The surface this binder covers is a stretch of β-sheet with exposed hydrophobic side chains, bordered by a leucine-rich loop, an arginine-bearing loop and part of a helix. It belongs to a RelE/ParE family toxin from a type II toxin-antitoxin system of an Acidobacteriota bacterium.

Target sequence: MSYSLVYLPGAVRDLRKLPEDVAERARRGLERLARDPELGNRLAELLAGFWSYRVGDYRIMYQLRRRELLVLVVMIGHRRAIYERARGPRVSQANLSGSHARPSSPGGAM

The starting design is a helical minibinder of 79 residues: PLLQAFFARVYFYLFLSKGEEEAKKINKKLVKYLKKLKEEGIIEDEEEAIEKVSEMLKEKYGIPEEDLEELKKEAEEFQ

The predicted pose of the binder on its target:
Amino acid sequence: MSYSLVYLPGAVRDLRKLPEDVAERARRGLERLARDPELGNRLAELLAGFWSYRVGDYRIMYQLRRRELLVLVVMIGHRRAIYERARGPRVSQANLSGSHARPSSPGGAM
Amino acid sequence: PLLQAFFARVYFYLFLSKGEEEAKKINKKLVKYLKKLKEEGIIEDEEEAIEKVSEMLKEKYGIPEEDLEELKKEAEEFQ
């Protein structure tokens, strides 16, 4: 049984910002998640309902909506990006906040 | 739920700014903090929990208030 991939706007931007080789590996990982969404690690406690899937040094964060057969991709980020669009003198945008058109479905609506 | 959406956003924020190991460590402390507040009757709903966690993130971990407000807004829009 295969799940549909749905991307929040921030996740689409995250994919587009990845280096080409990482983006290819991320897309392959997403295809695997569509076939078997429980390949990732389930987040616990207050993060219940969210999952993290490893692609090298990157993480794909997603919500699993079993009833709709959906994998809602929320974010893709490097595990060690102390300054991935962060702050200090170069804090220019908050990728953490998902800065783009987000009137789409809420990631935590389930 | 709103609380889970907020915590996911906070976790992603910490992940990107401090790395995975620190984000997990801080997340565990936040979970313990909320459990204690619930047991002591200090918080009764998700909005109170979010406000208390936001205060701790600002005071203990130095997260700018405008970043916290954006995280709250995003959680509300994505619930």
């Amino acid at each position: 049984m295969s799940y549909s991939l749905v991307y929040l706007p921030g996740a689409v931007r995250d994919l587009r910002k990845l280096p080409e080789d990482v983006a290819e590996r991320a897309r392959r990982g997403l295809e695997r998640l569509a076939r078997d969404p429980e390949l990732g690690n389930r987040l616990a406690e207050l993060l219940a309902g969210f999952w993290s899937y490893r692609v090298g040094d990157y993480r794909i964060m997603y919500q699993l909506r079993r009833r709709e057969l959906l994998v809602l991709v929320v974010m893709i980020g490097h595990r060690r990006a102390i300054y991935e669009r962060a702050r200090g003198p170069r804090v220019s945008q908050a990728n953490l906040s998902g800065s783009h058109a987000r009137p789409s479905s809420p990631g935590g609506a389930m | 739920p709103l609380l889970q959406a907020f915590f996911a956003r906070v976790y992603f924020y910490l992940f990107l700014s401090k790395g995975e190991e620190e984000a997990k460590k801080i997340n565990k402390k936040l979970v313990k903090y909320l459990k204690k507040l619930k047991e002591e009757g200090i918080i009764e709903d998700e909005e109170e929990a979010i406000e208390k966690v936001s205060e701790m993130l600002k005071e203990k971990y130095g997260i700018p208030e405008e970043d916290l407000e954006e995280l709250k807004k995003e959680a509300e829009e994505f619930q």

Nothing here is measured in a lab: the structures and the effect of every change are computed predictions. Each mutant is made from, and compared with, the best design so far, which I call the baseline. Replacements are always in the binder, and target residues are labelled as such.

The first mutant combines p.Lys35Tyr and p.Phe78Tyr. Lys35, in helix 2, forms a salt bridge with target Glu45, and Phe78, in helix 4, rests on target Leu8. The pair lowers predicted affinity and is dropped. No reliable pose emerges, so the cost could lie in the lost charge, the added hydroxyl at 78, or both.

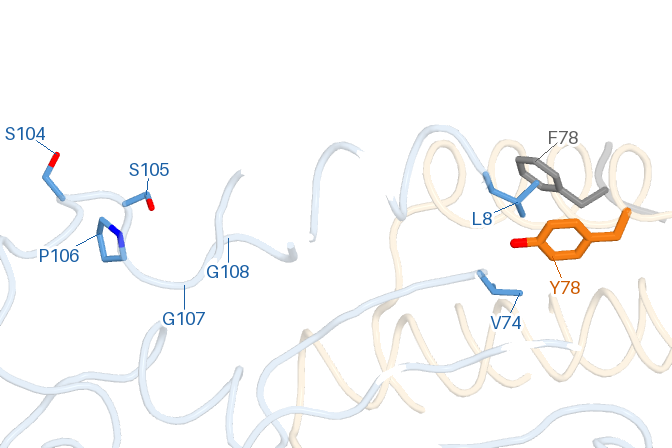
The p.Phe78Tyr site, with the old side chain gray, the new one orange and target residues, including Leu8 and Val74, blue. In every panel, a dashed line is a polar contact in that particular model; the text goes by what most predictions agree on, which may be fewer bonds.

Next come p.Phe12Leu and p.Gly19Gln. Phe12, in helix 1, lies against target Met61, Val74 and Met75, while the loop residue Gly19 grazes target Arg79. Computed affinity decreases sharply, and the binder cannot be placed with confidence. Leucine may fill the hydrophobic patch poorly, or the turn may need glycine's flexibility.

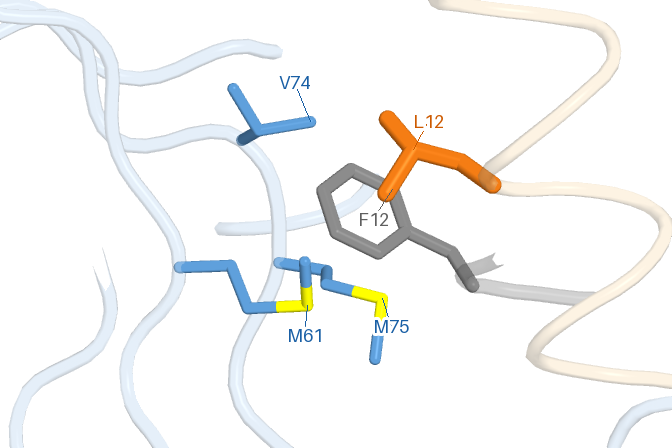
The p.Phe12Leu site with target Met61, Val74 and Met75.

Now p.Phe12Leu is paired with p.Glu20Asp. Glu20, in helix 2, makes salt bridges with target Arg59 and Arg79, and also packs against the latter and shares a backbone hydrogen bond with it. Were these adopted, the target would be expected to be held far more weakly. The pose is uncertain; Leu12 is the common suspect in both losses, but is not tested alone.

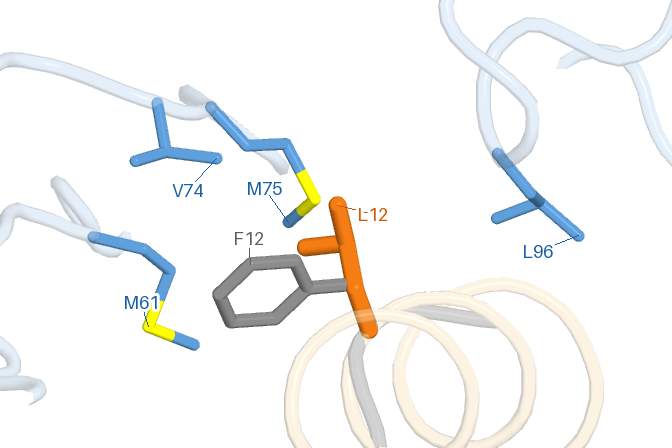
p.Phe12Leu laid onto the earlier pose, with target Met61, Val74, Met75 and Leu96.

With p.Val31Thr, a hydroxyl enters helix 2 where valine only brushes target Glu45 and Leu46. The predicted effect on binding is essentially null, so the starting design remains the baseline. Thr31 packs against target Glu45 in a shifted pose. Gln4 and Arg9 gain contacts while Phe12 and Phe15 lose some, perhaps an even trade.

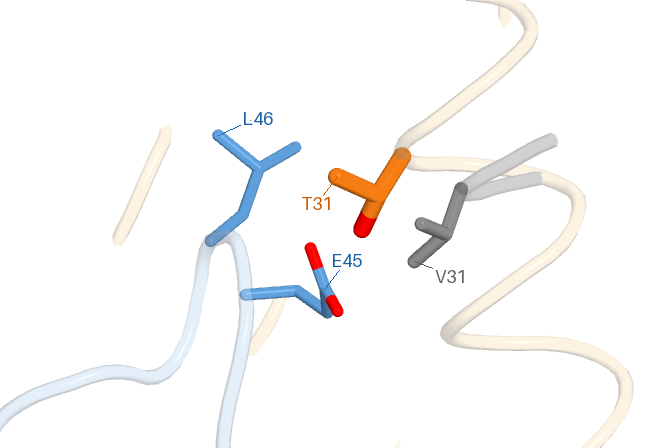
The p.Val31Thr site beside target Glu45 and Leu46.

Another mutant joins p.Leu3Ala, at a helix 1 residue just reaching target Leu46, to p.Glu20Ser, at the partner of target Arg59 and Arg79. Together they greatly lower modelled affinity, leaving no trustworthy pose. Serine has neither glutamate's charge nor its reach, though trimming Leu3 may also matter.

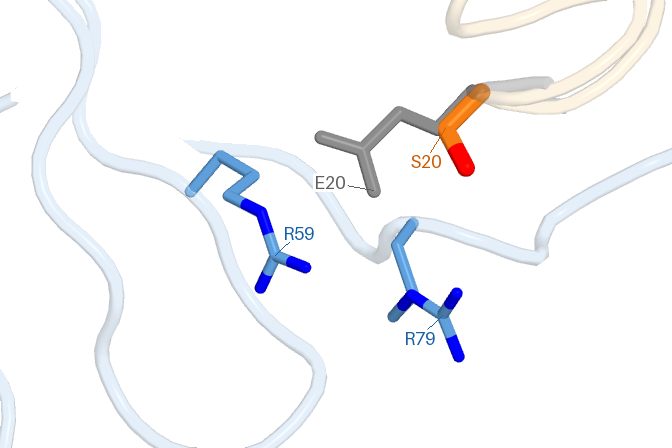
p.Glu20Ser laid onto the earlier pose, with target Arg59 and Arg79.

In helix 1, p.Phe7Trp and p.Tyr13Glu alter the rings that lean on target Leu46 and Leu96, respectively. Relative to the baseline, predicted affinity decreases. Without a dependable structure, I can only suggest that the indole is too bulky or that a carboxylate suits a leucine neighbour poorly.

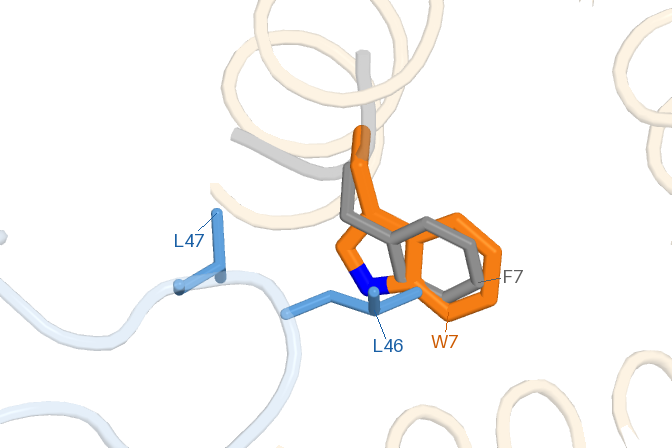
The p.Phe7Trp site with target Leu46 and Leu47.

Then p.Leu16Arg is tried with p.Val31Thr. Leu16, in helix 1, touches target Met75, and Val31 skims target Glu45 and Leu46. With both adopted, the target is predicted to be held far more tightly, and this becomes the baseline. Arg16 keeps the contact with target Met75 and adds a salt bridge to target Asp14, while Thr31 meets target Glu45. The pose shifts, and Glu20 loses its salt bridge to target Arg79. Since Thr31 alone changes little, arginine probably deserves the credit: its aliphatic stem can stand in for leucine while its charged tip reaches the acid.

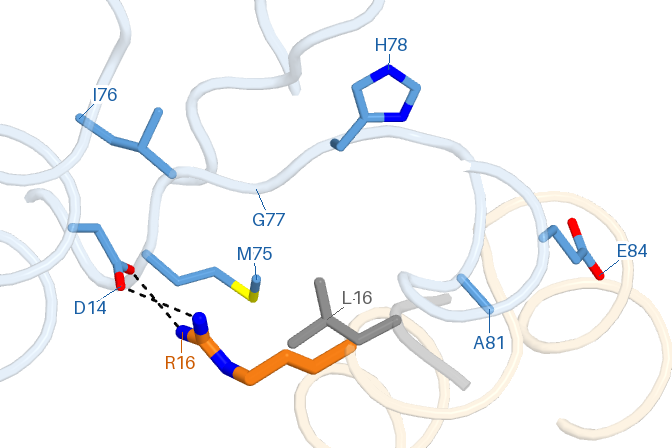
The p.Leu16Arg site, with target residues including Asp14 and Met75.

On this background come p.Glu20Ile and p.Leu34Gln. Glu20 lies against target Arg59 and Arg79, ion-paired with the former, and Leu34, in helix 2, lightly touches target Leu46. The computed effect is about neutral, and neither is kept. Ile20 preserves the packing on both arginines and the backbone hydrogen bond, Gln34 stays marginal, and Leu3 and Gln4 gain contact with target Leu46. The charge at 20 therefore looks dispensable, unless those gains mask its loss.

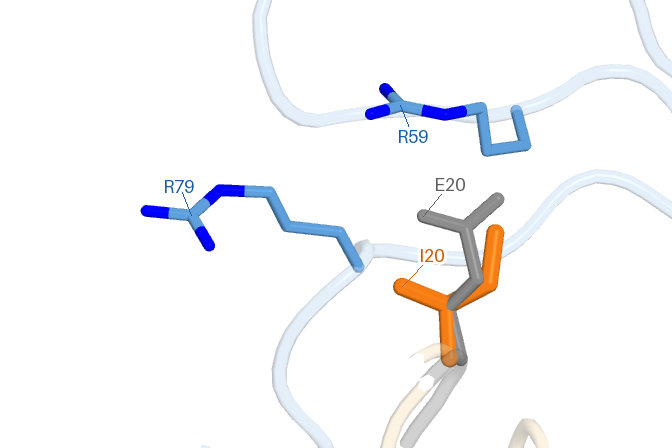
The p.Glu20Ile site with target Arg59 and Arg79.

The next pair is p.Arg9His, where helix 1 grazes target Leu8 and Val74, and p.Glu20Arg, facing the same two target arginines. It lowers predicted affinity severely, and no pose is convincing. Repulsion between positive charges is a plausible cause, although His9 cannot be cleared.

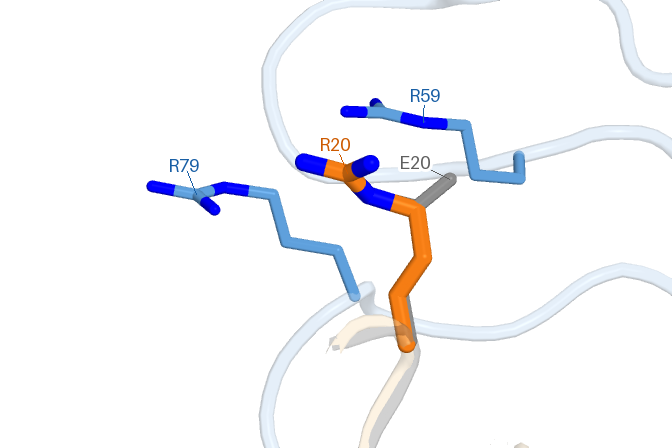
p.Glu20Arg laid onto the earlier pose, with target Arg59 and Arg79.

Neighbours change together in p.Phe15Ala and p.Arg16Lys. Phe15 spreads across target Arg59, Met61, Met75, Gly77, His78 and Arg79, and Arg16 pairs with target Asp14. Modelled affinity falls far below the baseline's, with the binder's placement unresolved. Removing so central a ring probably leaves a gap, and the shorter lysine may reach the acid less well.

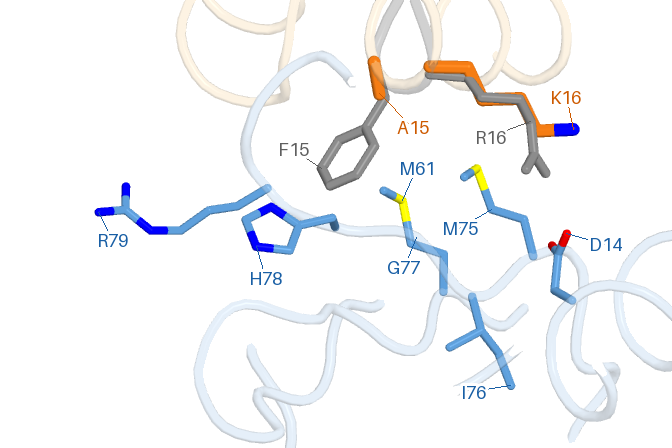
p.Arg16Lys and p.Phe15Ala laid onto the earlier pose, with target residues including Asp14, Met61 and Met75.

Two tryptophans enter with p.Gly19Trp and p.Phe78Trp. Gly19 skirts target Arg79, Arg80 and Ala81, while Phe78 now sits on target Leu8, Gln63 and Leu72. Adopting them would leave the target much more weakly held, according to the prediction. There is no reliable pose to inspect, but an indole could strain the turn or crowd the site at 78.

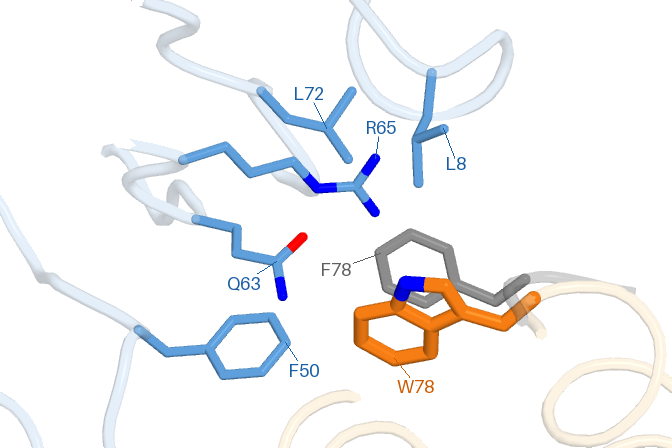
p.Phe78Trp laid onto the earlier pose, with target Leu8, Phe50, Gln63, Arg65 and Leu72.

With p.Gln4Ile and p.Lys18Leu, two polar residues of helix 1 turn hydrophobic. Gln4 scarcely reaches target Leu46, and Lys18 brushes target Ala81 and Glu84. The predicted effect is favorable, and both join the baseline. Ile4 packs against target Phe50, Leu18 stays peripheral, and a shift lets the Phe78 backbone hydrogen-bond to target Arg65. Covering the target's aromatic ring is an appealing explanation, but neither replacement is isolated.

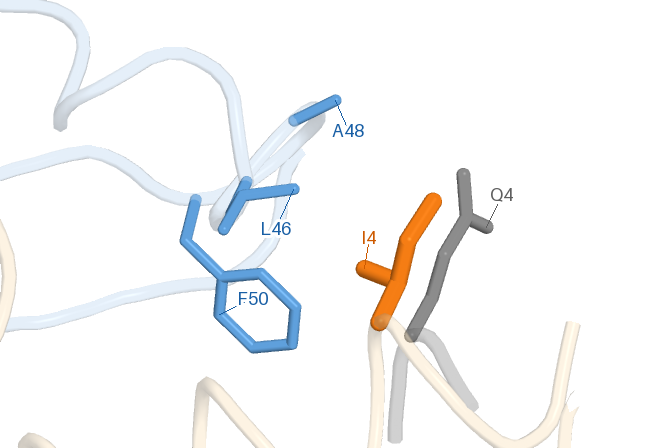
The p.Gln4Ile site with target Leu46, Ala48 and Phe50.

In the same helix come p.Arg9Gln and p.Phe12Met. Arg9 lies at the fringe of target Leu8 and Val74, and Phe12 contacts target Phe50, Met61, Val74 and Met75. This pair raises computed affinity and is carried forward. The pose shifts again, losing the hydrogen bond to target Arg65. Gln9 makes no lasting contact, and Met12 holds target Met61, Val74 and Met75. Long, flexible methionine may fit where branched leucine might not, though removing a positive charge near an arginine-rich target could also help.

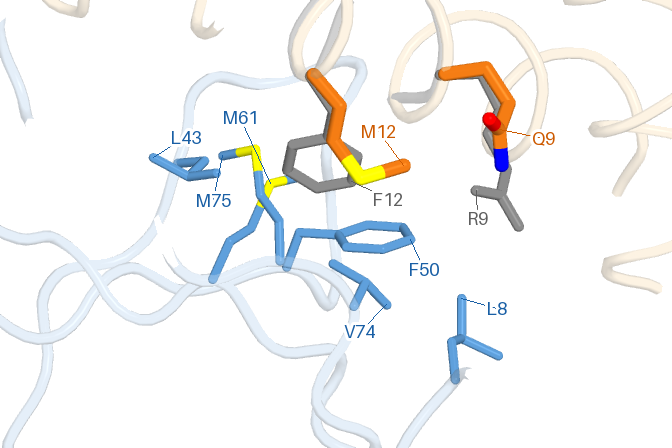
p.Phe12Met and p.Arg9Gln, with target residues including Leu8, Met61, Val74 and Met75.

Next are p.Glu20Trp and p.Phe78Leu. Glu20 engages target Arg59 and Arg79, and Phe78 nestles among target Leu8, Phe50, Gln63 and Leu72. Against the baseline, predicted affinity decreases steeply. In a shifted pose, Trp20 packs on target Arg59, His78 and Arg79 and adds hydrogen bonds, but Leu78 has no stable contact, and Ile4 and Phe15 lose packing. The local gains seem not to repay the hydrophobic contacts lost.

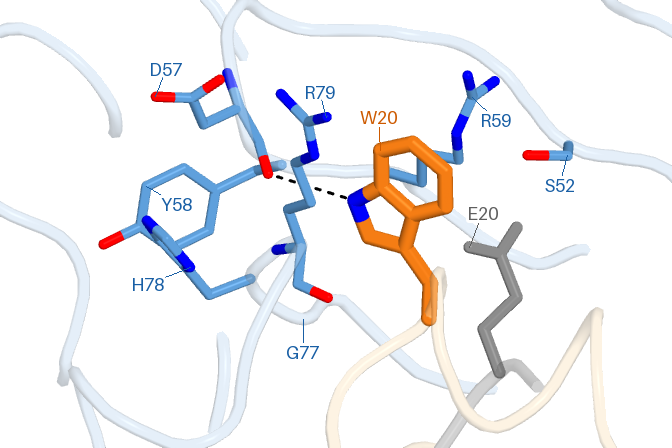
The p.Glu20Trp site, with target residues including Asp57, Arg59, His78 and Arg79.

The replacements p.Leu18Ile and p.Asn27Arg concern light contacts: Leu18 with target Ala81 and Glu84, and Asn27, in helix 2, with target Ala44 and Leu47. If they were kept, the expected hold on the target would be far weaker. The binder shifts, with Ile18 reaching target Gln93 and the backbone of target Ala81, and Arg27 lying on target Leu47. Phe15 leaves target Arg79 and Thr31 leaves target Leu46, but the contacts do not explain so large a loss.

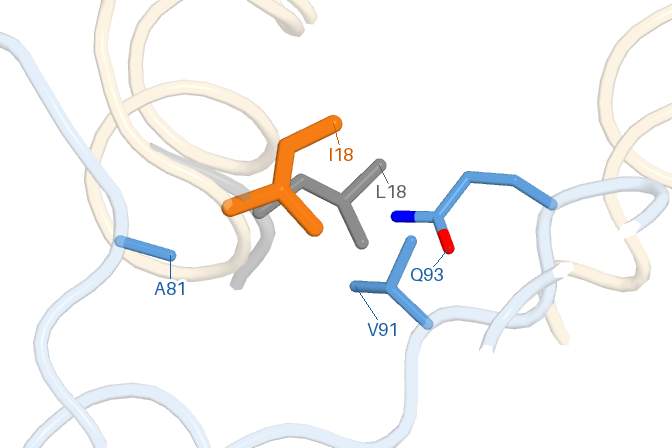
p.Leu18Ile, with the old binder laid onto the new pose, beside target Ala81, Val91 and Gln93.

Another mutant couples p.Phe7Val, at the ring on target Leu46, with p.Arg16Leu, at the residue spanning target Asp14 and Met75. Its modelled effect is strongly unfavorable. The binder takes a different pose, with Val7 on target Leu46 and Leu47, and Leu16 on target Gly77 and Ile82. This fits the idea that the salt bridge keeps helix 1 in register, though the smaller residue at 7 may contribute.

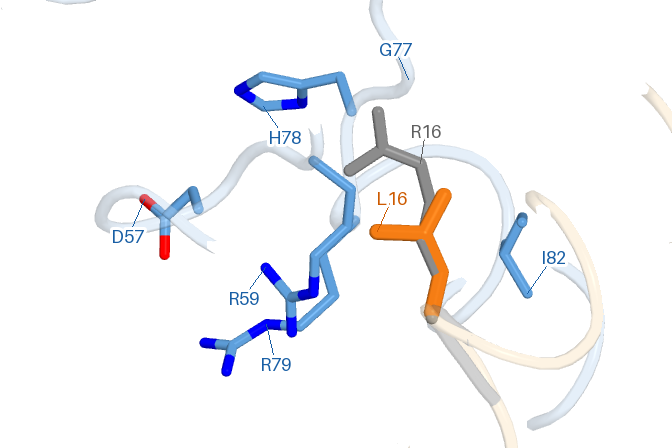
p.Arg16Leu, with the old binder laid onto the new pose, and target residues including Gly77 and Ile82.

On its own, p.Leu34Thr shortens a helix 2 side chain that only skims target Leu46. It raises predicted affinity and enters the baseline. Thr34 now packs against that leucine, as do Leu3 and Ile4, and Asn27 meets target Leu47. A compact residue may let both helices close around the target loop more fully than the longer leucine or glutamine does.

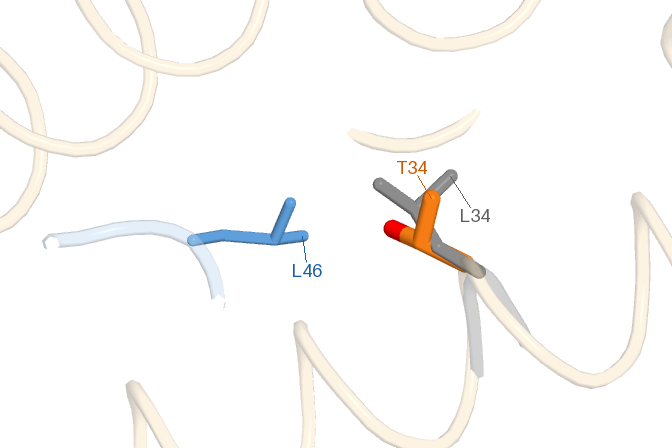
p.Leu34Thr, with the old binder laid onto the new pose, beside target Leu46.

The single replacement p.Phe7Leu makes the aromatic contact with target Leu46 aliphatic. Computed affinity decreases, so Phe7 stays. Leu7 still touches that leucine, but Leu3 and Ile4 come off it and Met12 leaves target Met61, despite some gains elsewhere. The phenyl ring's shape probably organizes this cluster, consistent with the losses in the tryptophan and valine mutants.

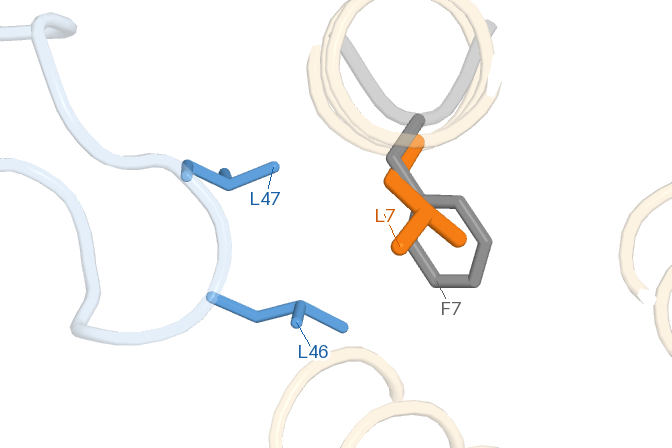
The p.Phe7Leu site with target Leu46 and Leu47.

The best design overall carries p.Gln4Ile, p.Arg9Gln, p.Phe12Met, p.Leu16Arg, p.Lys18Leu, p.Val31Thr and p.Leu34Thr. It is predicted to bind far better than the start, with a confidently modelled interface.

Its sequence: PLLIAFFAQVYMYLFRSLGEEEAKKINKKLTKYTKKLKEEGIIEDEEEAIEKVSEMLKEKYGIPEEDLEELKKEAEEFQ

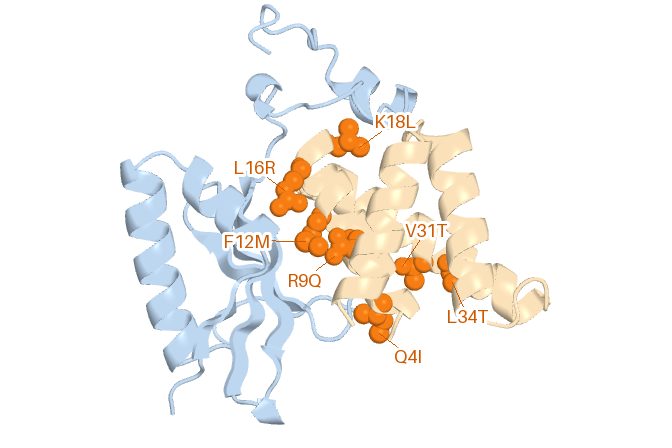
The whole final complex, with the target pale blue, the binder pale orange and side chains that differ from the start as orange spheres.

What the predictions favor is a hydrophobic helix laid across the target's sheet, with a salt bridge at its edge. Phe15 covers target Arg59, Met75 and Gly77 through Arg79, and methionine or phenylalanine at 12 covers target Met61, Val74 and Met75. Arginine at 16, reaching target Asp14, is tied to the largest predicted gain.

Around target Leu46, the models prefer close packing from Leu3, Ile4, Phe7, Thr31 and Thr34, with single replacements supporting phenylalanine at 7 and threonine at 34. Nearby, Ile4 and Ala8 cover target Phe50, Tyr11 lies on target Leu47 and Met61, and Lys35 pairs with target Glu45. Phe78 adds a ring among target Leu8, Phe50, Gln63 and Leu72. Position 20 appears to want a medium-sized side chain, glutamate or isoleucine, that packs on target Arg59 and Arg79 and keeps the backbone hydrogen bond.

The predictions argue against leucine at 7. Less certainly, because the evidence comes from paired replacements, they disfavor leucine at 12, giving up Phe15, Arg16, Gly19 or Phe78, and a short, positive or very bulky residue at 20. They also discourage buying new contacts at the rim at the expense of the central packing.